The target is a DUF1471 domain-containing protein from Bacteroidota.

Target sequence: MGDQLPASTQVDVYYAEKDVAKKYKVIGHIYTSTAVNANKVKEAILTKAKAVGADGVIILGIKTTGGGNEVETVQQADAIKYTKE

Starting antibody Fv, with the heavy and light chains each numbered sequentially: VH: QVQLVQSGAEVKKPGSSVKVSCKASGGTFRTYIISWVRQAPGQGLEWMGGIFPINGNTNYAQKFQGRVTITADESTSTAYMELSSLRSEDTAVYYCARINFGFDPSDSPDDYGTEIWGQGTTVTVSS VL: QSALTQPASVSASPGQSITISCTGTSSDIGRYDEVSWYQQHPGKAPKLLIFDVSKRASGVSHRFSGSKSGNTASLTISGLQAEDEADYYCASPASLPTRVFGTGTKVTVL

This is the structural model for those sequences.
């Protein structure tokens, strides 16, 4: 059962789970192309995070997809929503 | 397998409205973009608008702003496109598409890059 | 209408390679690395071939490849086969979830 998640206007960027001081839940994973430069990767991740109403993202790096002879890579981040204690 | 099944062909008079439905089955609907694209006879593909069902956020091509309304009903996994004030140049095949834009609430990156298209709905506007 | 520009038609014999160009602006193709390519046979819905500039969709032949330089994307079909005769469209976001389609290219296999 999914909640209504209005698009956000500001998304905090983190590079490790330990850096997130607020309590949060992961609302999903964000994937984007590995063929882009670092600035474009961050922009792409933030654009997607805003569209789904995230409060922040945790940048996780590269993940493999597919299998066998057809291996692909993607950039991954976790989309998070802050929660109250 | 995920499939998008669209409502049947329609014949409409100028000045009326049409509402085309697009029902998803066999997968999640909420976390994708649902996009509407039309194609007039002998013409190319034309993006009309899209919706993020997760929050209801919509965006419309400027050409259709004020005439198009796109909605989604997550409980029935059905998206709708309504086009009002129809004219003869609105005669086209109307497609819906479910687009994986790279967001997934489950940890399954293998679905990134998938798109599922409906079969198309022919709308004929005759004066 | 700010469609991406494609050649209207391209013809080649079976076994040859063809390249279809798709030219946009710094606001779409030049800004995003999310160019898609679609194949459409008569009377059918478009089928996604390439996404993110160069990634093949599941089940798509390795004969299809994509690339981009500046504001221009390219689709290459190598080893042309009769079944490749179709219309081909590129697309790019200008913002999310918008999408700008190319003008379309009819490929004829001689």
């Amino acid at each position: 059962m999914g909640d209504q998640l209005p698009a956000s206007t500001q998304v905090d960027v983190y590079y490790a789970e330990k850096d997130v001081a607020k309590k949060y839940k992961v609302i999903g994973h964000i994937y984007t192309s590995t063929a882009v430069n670092a600035n474009k990767v961050k922009e792409a991740i933030l654009t997607k995070a805003k569209a789904v109403g995230a409060d922040g993202v945790i940048i996780l790096g590269i993940k493999t997809t597919g299998g066998g002879n057809e291996v692909e890579t993607v950039q991954q981040a976790d989309a998070i929503k802050y929660t109250k204690e | 397998q995920v499939q998008l099944v669209q409502s049947g062909a329609e014949v409409k008079k100028p000045g009326s409205s049409v509402k085309v439905s697009c029902k998803a089955s066999g997968g999640t609907f909420r976390t994708y973009i649902i996009s509407w694209v039309r194609q007039a006879p002998g013409q190319g593909l034309e993006w009309m608008g899209g919706i993020f069902p997760i929050n209801g956020n919509t965006n419309y091509a400027q050409k259709f702003q004020g005439r198009v309304t796109i909605t989604a009903d997550e409980s029935t996994s059905t998206a709708y496109m309504e086009l009002s004030s129809l004219r003869s140049e609105d005669t086209a095949v109307y497609y819906c598409a479910r687009i994986n834009f790279g967001f997934d609430p489950s940890d399954s990156p293998d679905d990134y890059g998938t798109e599922i298209w409906g079969q198309g709905t022919t709308v004929t506007v005759s004066s | 209408q700010s469609a991406l520009t494609q050649p209207a038609s391209v013809s080649a014999s079976p076994g040859q390679s063809i390249t279809i160009s798709c030219t946009g602006t710094s606001s779409d193709i030049g800004r995003y690395d999310e160019v898609s390519w679609y194949q459409q046979h008569p009377g059918k819905a478009p089928k996604l071939l390439i996404f993110d500039v160069s990634k093949r969709a599941s089940g798509v032949s390795h004969r299809f490849s994509g690339s981009k330089s500046g504001n221009t994307a390219s689709l290459t079909i190598s080893g042309l086969q009769a079944e490749d005769e179709a219309d081909y469209y590129c697309a790019s976001p200008a913002s999310l979830p918008t999408r700008v389609f190319g003008t379309g290219t009819k490929v004829t296999v001689l």

None of these binders was made or assayed, so every structure and every effect on binding is a prediction.

The first mutant changes L to K at position 96 of the light chain, in CDR-L3, where the leucine rests against target T47 and K48. The replacement is predicted to destabilize the complex severely. No reliable binding arrangement emerges, so the reason must be inferred: a nonpolar contact is traded for a positive charge beside the target's own lysine. The starting design remains the running best.

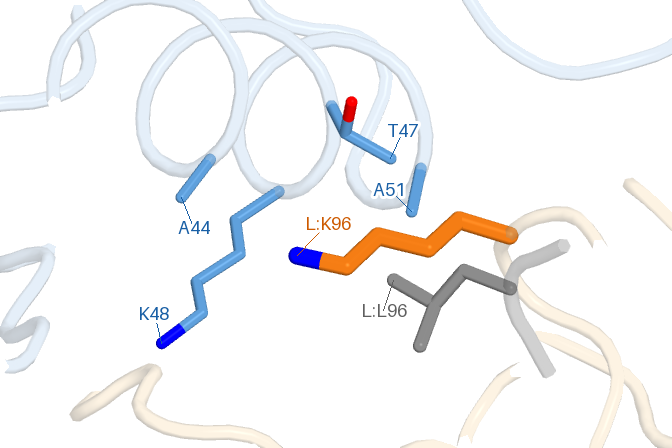
Light L to K at position 96 near target T47 and K48, with the old side chain gray, the new one orange and target residues blue. These views use one predicted model apiece and draw its polar contacts as dashes; the description keeps to bonds found in a majority of the models.

Next comes G to L at position 102 of the heavy chain. This CDR-H3 glycine makes a backbone-to-backbone hydrogen bond with Y31, on a target strand. Predicted affinity falls sharply. The leucine lies against target G28 and V52 instead, heavy P105 moves onto target I27, G28 and H29, and heavy F101 loses its hydrogen bond to target K48. Adding a side chain seems to push the loop out of register with the strand.

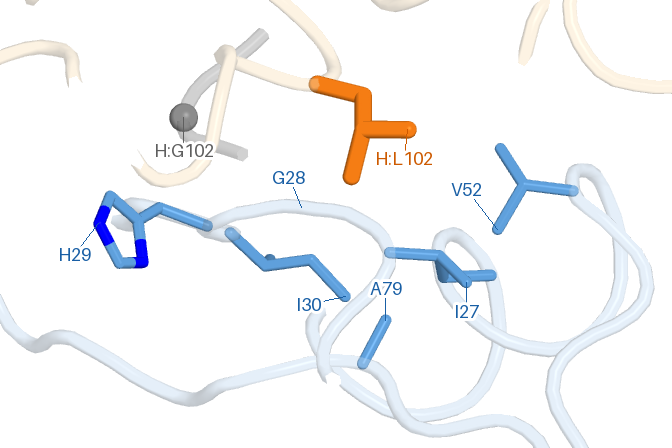
Heavy G to L at position 102 near target G28 and V52, with the old binder overlaid on the new pose.

In CDR-L1, light E34 forms a salt bridge with target K48. With E to F at position 34, predicted affinity decreases greatly, and the antibody has no convincing placement. Phenylalanine can neither balance the lysine's charge nor accept a hydrogen bond, and its bulk may be hard to accommodate.

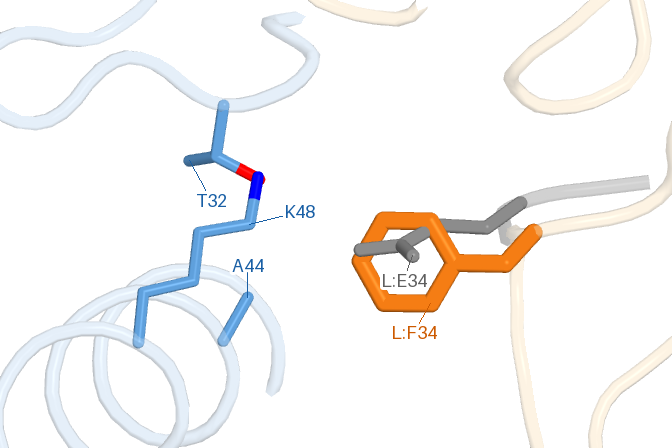
Light E to F at position 34, overlaid on the earlier pose near target T32, A44 and K48.

Another mutant puts G to D at position 102 of the heavy chain, the residue whose backbone pairs with target Y31. This is predicted to destabilize the complex strongly, and leaves the binding mode unresolved. An acid might seem a good match for nearby target K48, but any attraction probably cannot pay for fitting a side chain here.

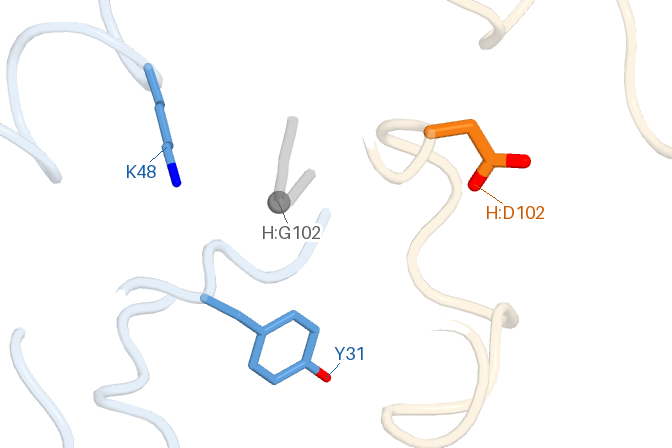
Heavy G to D at position 102, overlaid on the earlier pose near target Y31 and K48.

The same heavy glycine, bonded to target Y31, is then replaced with an aromatic residue, G to Y at position 102. Predicted affinity falls steeply. There is no dependable pose to inspect, but a large ring would plausibly keep the two backbones from approaching each other.

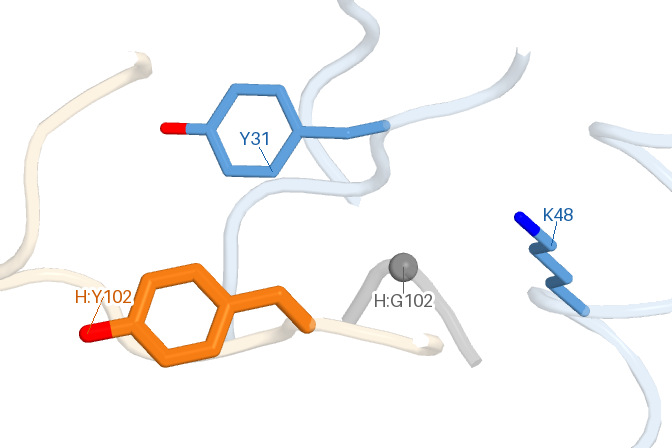
Heavy G to Y at position 102, with target Y31 and K48.

Farther along CDR-H3, heavy Y112 lies against target Y31, T32 and V74. Changing Y to V at position 112 makes predicted affinity decrease. The valine keeps no consistent contact with the target. Light D52 also leaves target S33, and light K55 loses its hydrogen bond to the backbone of target T73. The tyrosine's reach probably helps seat the neighboring light chain as well.

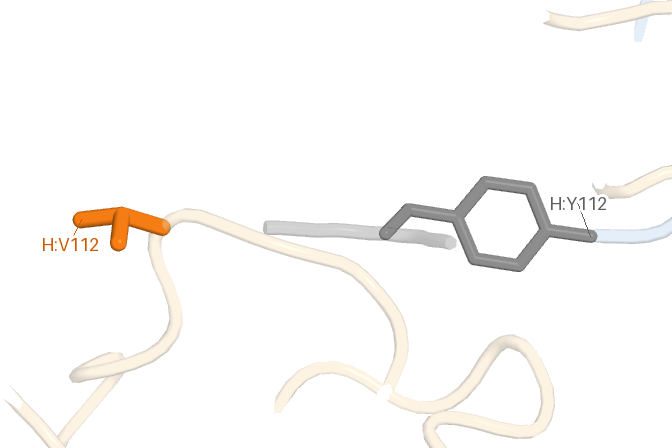
Heavy Y to V at position 112, with the old binder overlaid on the new pose and no target residue close enough to draw.

Heavy F103, also in CDR-H3, nestles among target I27, G28 and V52, where a strand meets a helix. The replacement F to W at position 103 is predicted to destabilize the complex. Tryptophan keeps those partners and adds target H29, I30 and A79, but heavy I54 loses target L5 and heavy Y112 loses target T32. The larger ring may fit only by displacing other parts of the antibody, so touching more of the target need not help.

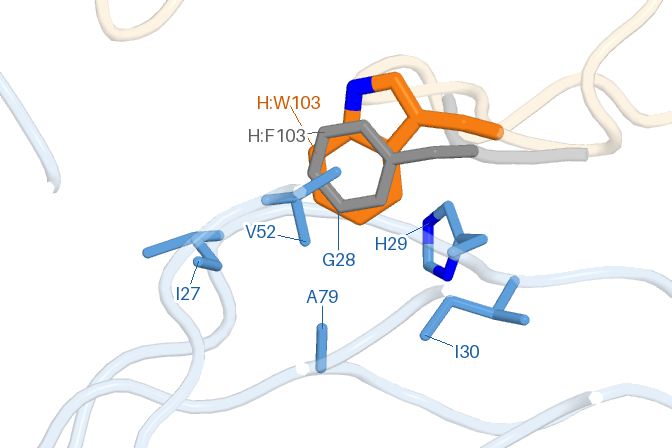
Heavy F to W at position 103, with target I27, G28, H29, I30, V52 and A79.

Its neighbor, heavy D104, makes a backbone-to-backbone hydrogen bond with target H29. On changing D to P at position 104, predicted affinity falls a long way, and no credible complex is modelled. Proline lacks an amide hydrogen and restricts backbone angles, either of which could spoil pairing with the target strand.

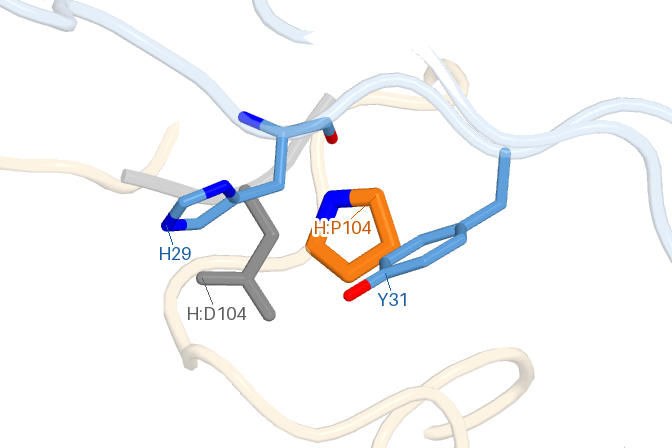
Heavy D to P at position 104, with target H29 and Y31.

The next mutant returns to the heavy glycine paired with target Y31, with G to Q at position 102. Predicted affinity decreases drastically, and the pose is uncertain. Glutamine is neutral and flexible, which suggests that the difficulty here goes beyond charge or rigid bulk.

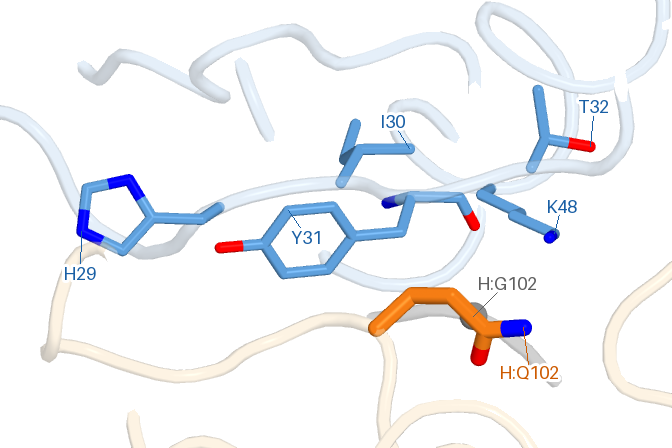
Heavy G to Q at position 102, with target H29, I30, Y31, T32 and K48.

The heavy tyrosine that covers target Y31, T32 and V74 now undergoes Y to I at position 112. This is predicted to destabilize the complex greatly, and no trustworthy arrangement is found. Like valine, isoleucine is nonpolar and branches near the backbone, and neither seems able to stand in for a long, flat ring. The contacts do not explain why isoleucine fares worse.

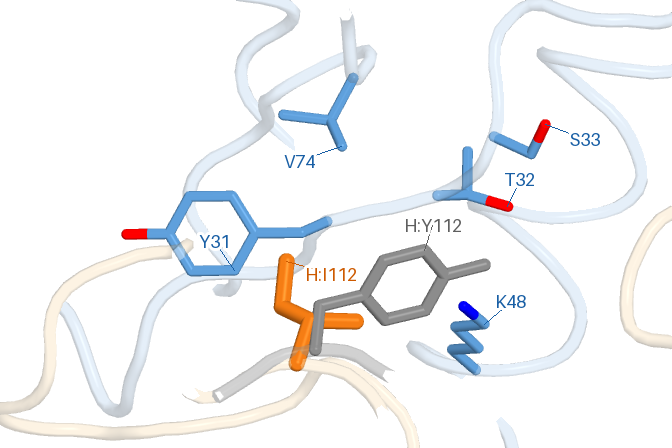
Heavy Y to I at position 112, with target Y31, T32, S33 and V74.

With G to N at position 102, the heavy residue that pairs with target Y31 becomes small and polar. Predicted affinity falls sharply, without a well-defined pose. Asparagine can often adopt backbone angles typical of glycine, yet it joins leucine, aspartate, tyrosine and glutamine in costing a great deal. The simplest inference is that there is no room for a side chain.

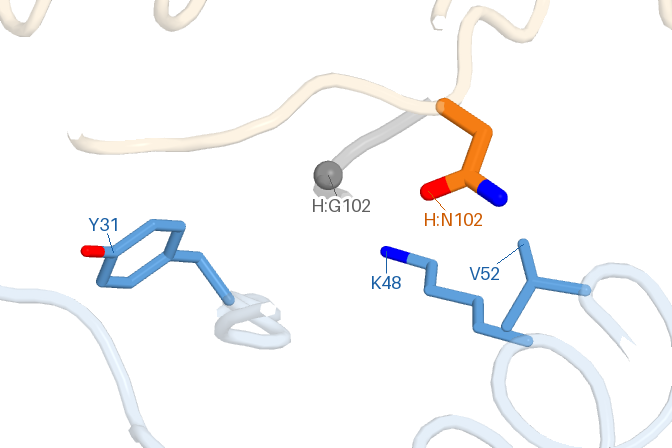
Heavy G to N at position 102, overlaid on the earlier pose near target Y31, K48 and V52.

Heavy D110, in CDR-H3, is hydrogen bonded to the backbone of target G66. With D to H at position 110, predicted affinity rises, and this mutant becomes the running best. The histidine has no persistent partner on the target, and heavy Y112 loses touch with target T32, so the contacts do not account for the gain. Removing a charge from an acid-rich loop is one possible cause.

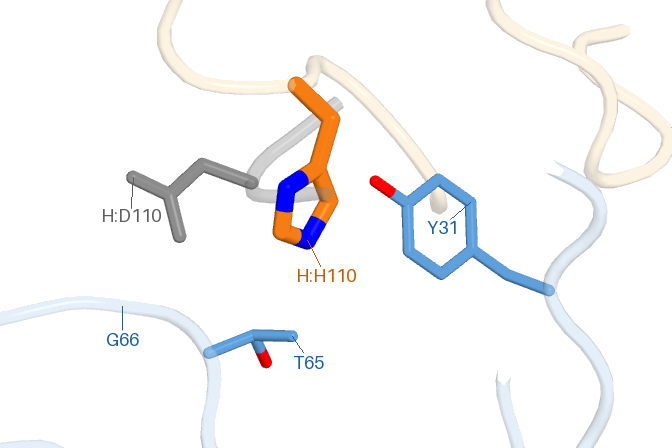
Heavy D to H at position 110, with target Y31, T65 and G66.

With heavy H110 carried forward, the next replacement is L to Q at position 96 of the light chain, where leucine meets target T47 and K48. Predicted affinity decreases steeply. Glutamine keeps T47 but loses K48. CDR-H2 shifts too: heavy F52 moves from target A51 to V52, while heavy N55 and N57 bond to the backbones of target V52 and A51, respectively. A polar tip probably makes a poor cover for the hydrocarbon stem of K48.

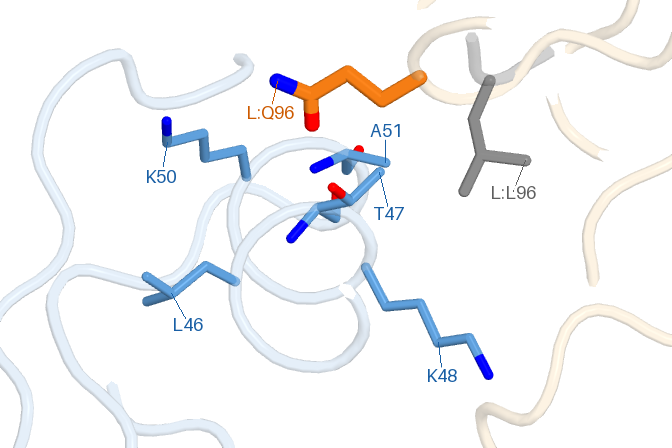
Light L to Q at position 96, with target T47, K48, K50 and A51.

The same light leucine, against target T47 and K48, is next changed from L to Y at position 96. Predicted affinity is essentially unchanged, and the running best keeps its leucine. Tyrosine preserves both contacts, and heavy Y112 regains target T32. Set beside lysine and glutamine, this suggests that the site needs a broad nonpolar surface, whether aliphatic or aromatic.

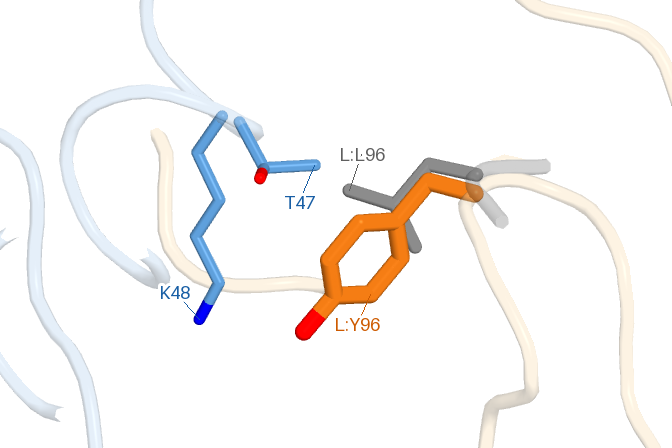
Light L to Y at position 96, with target T47 and K48.

Light R31, in CDR-L1, forms a salt bridge with target E43. Reversing its charge, R to E at position 31, is predicted to stabilize the complex, and the mutant becomes the running best. The glutamate lies against target K40 and forms a salt bridge with it. An acid may suit this spot because K40 is also close to the like charge of light K68 in the starting design. Elsewhere, heavy S106 gains hydrogen bonds to the backbone of target V26, I27 and G28, while heavy N55 loses target L5 and heavy Y112 loses target V74. The benefit may therefore include a resettling of the whole interface.

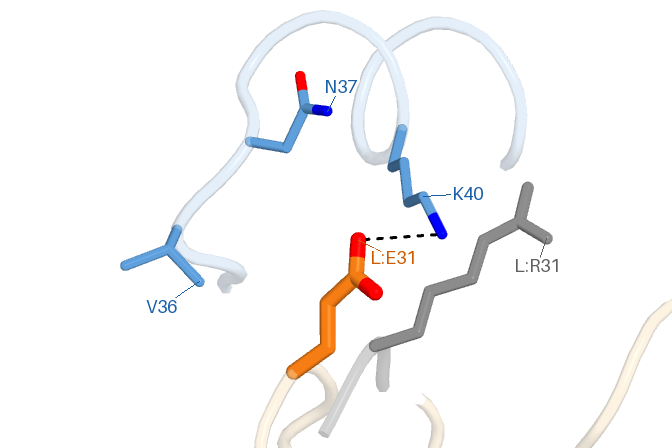
Light R to E at position 31 near target V36, N37 and K40, with the old binder overlaid on the new pose.

On the design carrying heavy H110 and light E31, the next replacement is N to F at position 57 of the heavy chain. This CDR-H2 asparagine has no lasting contact with the target. Predicted affinity falls, and the replacement is not kept. The phenylalanine finds no partner either, while heavy S106 loses its bond to target G28 and light Y32 loses its bond to target K40. Light E31 sits less snugly on K40 and comes near the like charge of target E43. The effect appears indirect, and how it spreads so far is unclear.

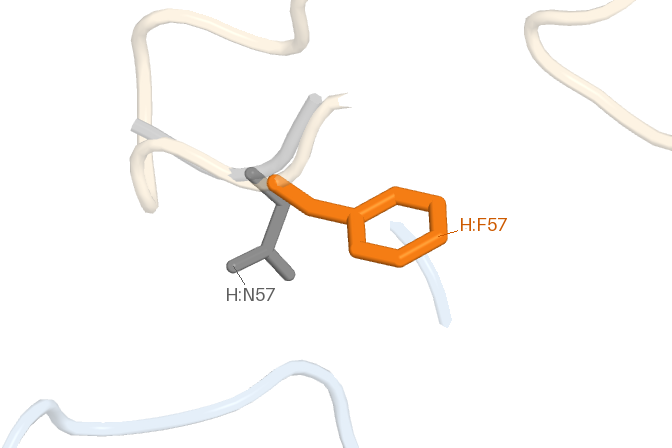
Heavy N to F at position 57, with the old binder overlaid on the new pose and no target residue close enough to draw.

The best design overall combines heavy D to H at position 110 with light R to E at position 31. Its predicted affinity is far above that of the start, though its modelled interface is only moderately certain.

Final sequence: VH: QVQLVQSGAEVKKPGSSVKVSCKASGGTFRTYIISWVRQAPGQGLEWMGGIFPINGNTNYAQKFQGRVTITADESTSTAYMELSSLRSEDTAVYYCARINFGFDPSDSPHDYGTEIWGQGTTVTVSS VL: QSALTQPASVSASPGQSITISCTGTSSDIGEYDEVSWYQQHPGKAPKLLIFDVSKRASGVSHRFSGSKSGNTASLTISGLQAEDEADYYCASPASLPTRVFGTGTKVTVL

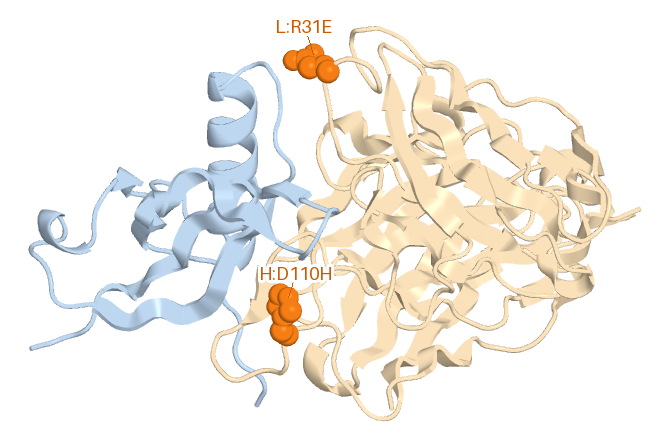
The whole final complex, with the target pale blue, the binder pale orange and the replaced side chains as orange spheres.

The predictions favor a binder whose CDR-H3 backbone runs closely along the target strand, with heavy G102 bonded to target Y31, heavy D104 to target H29, and heavy S106 to target V26 through G28. Glycine is preferred at heavy 102 over every alternative tried, and proline should be avoided at heavy 104. Phenylalanine suits heavy 103, against target I27, G28 and V52, better than tryptophan does. Heavy 112 favors tyrosine over valine or isoleucine, and heavy 110 favors histidine over aspartate; both rings touch target Y31 in the final model.

On the target's helical surface, the predictions favor an acid at light 31 facing K40, and leucine or tyrosine at light 96 against K48, where lysine and glutamine are costly. Light 34 does far better as glutamate than as phenylalanine, although in the final model it bonds to target T32 instead of K48. Heavy F101 and CDR-H2 complete the interface around target L5, K48, A51 and V52, and nearby heavy 57 is better left as asparagine than enlarged to phenylalanine.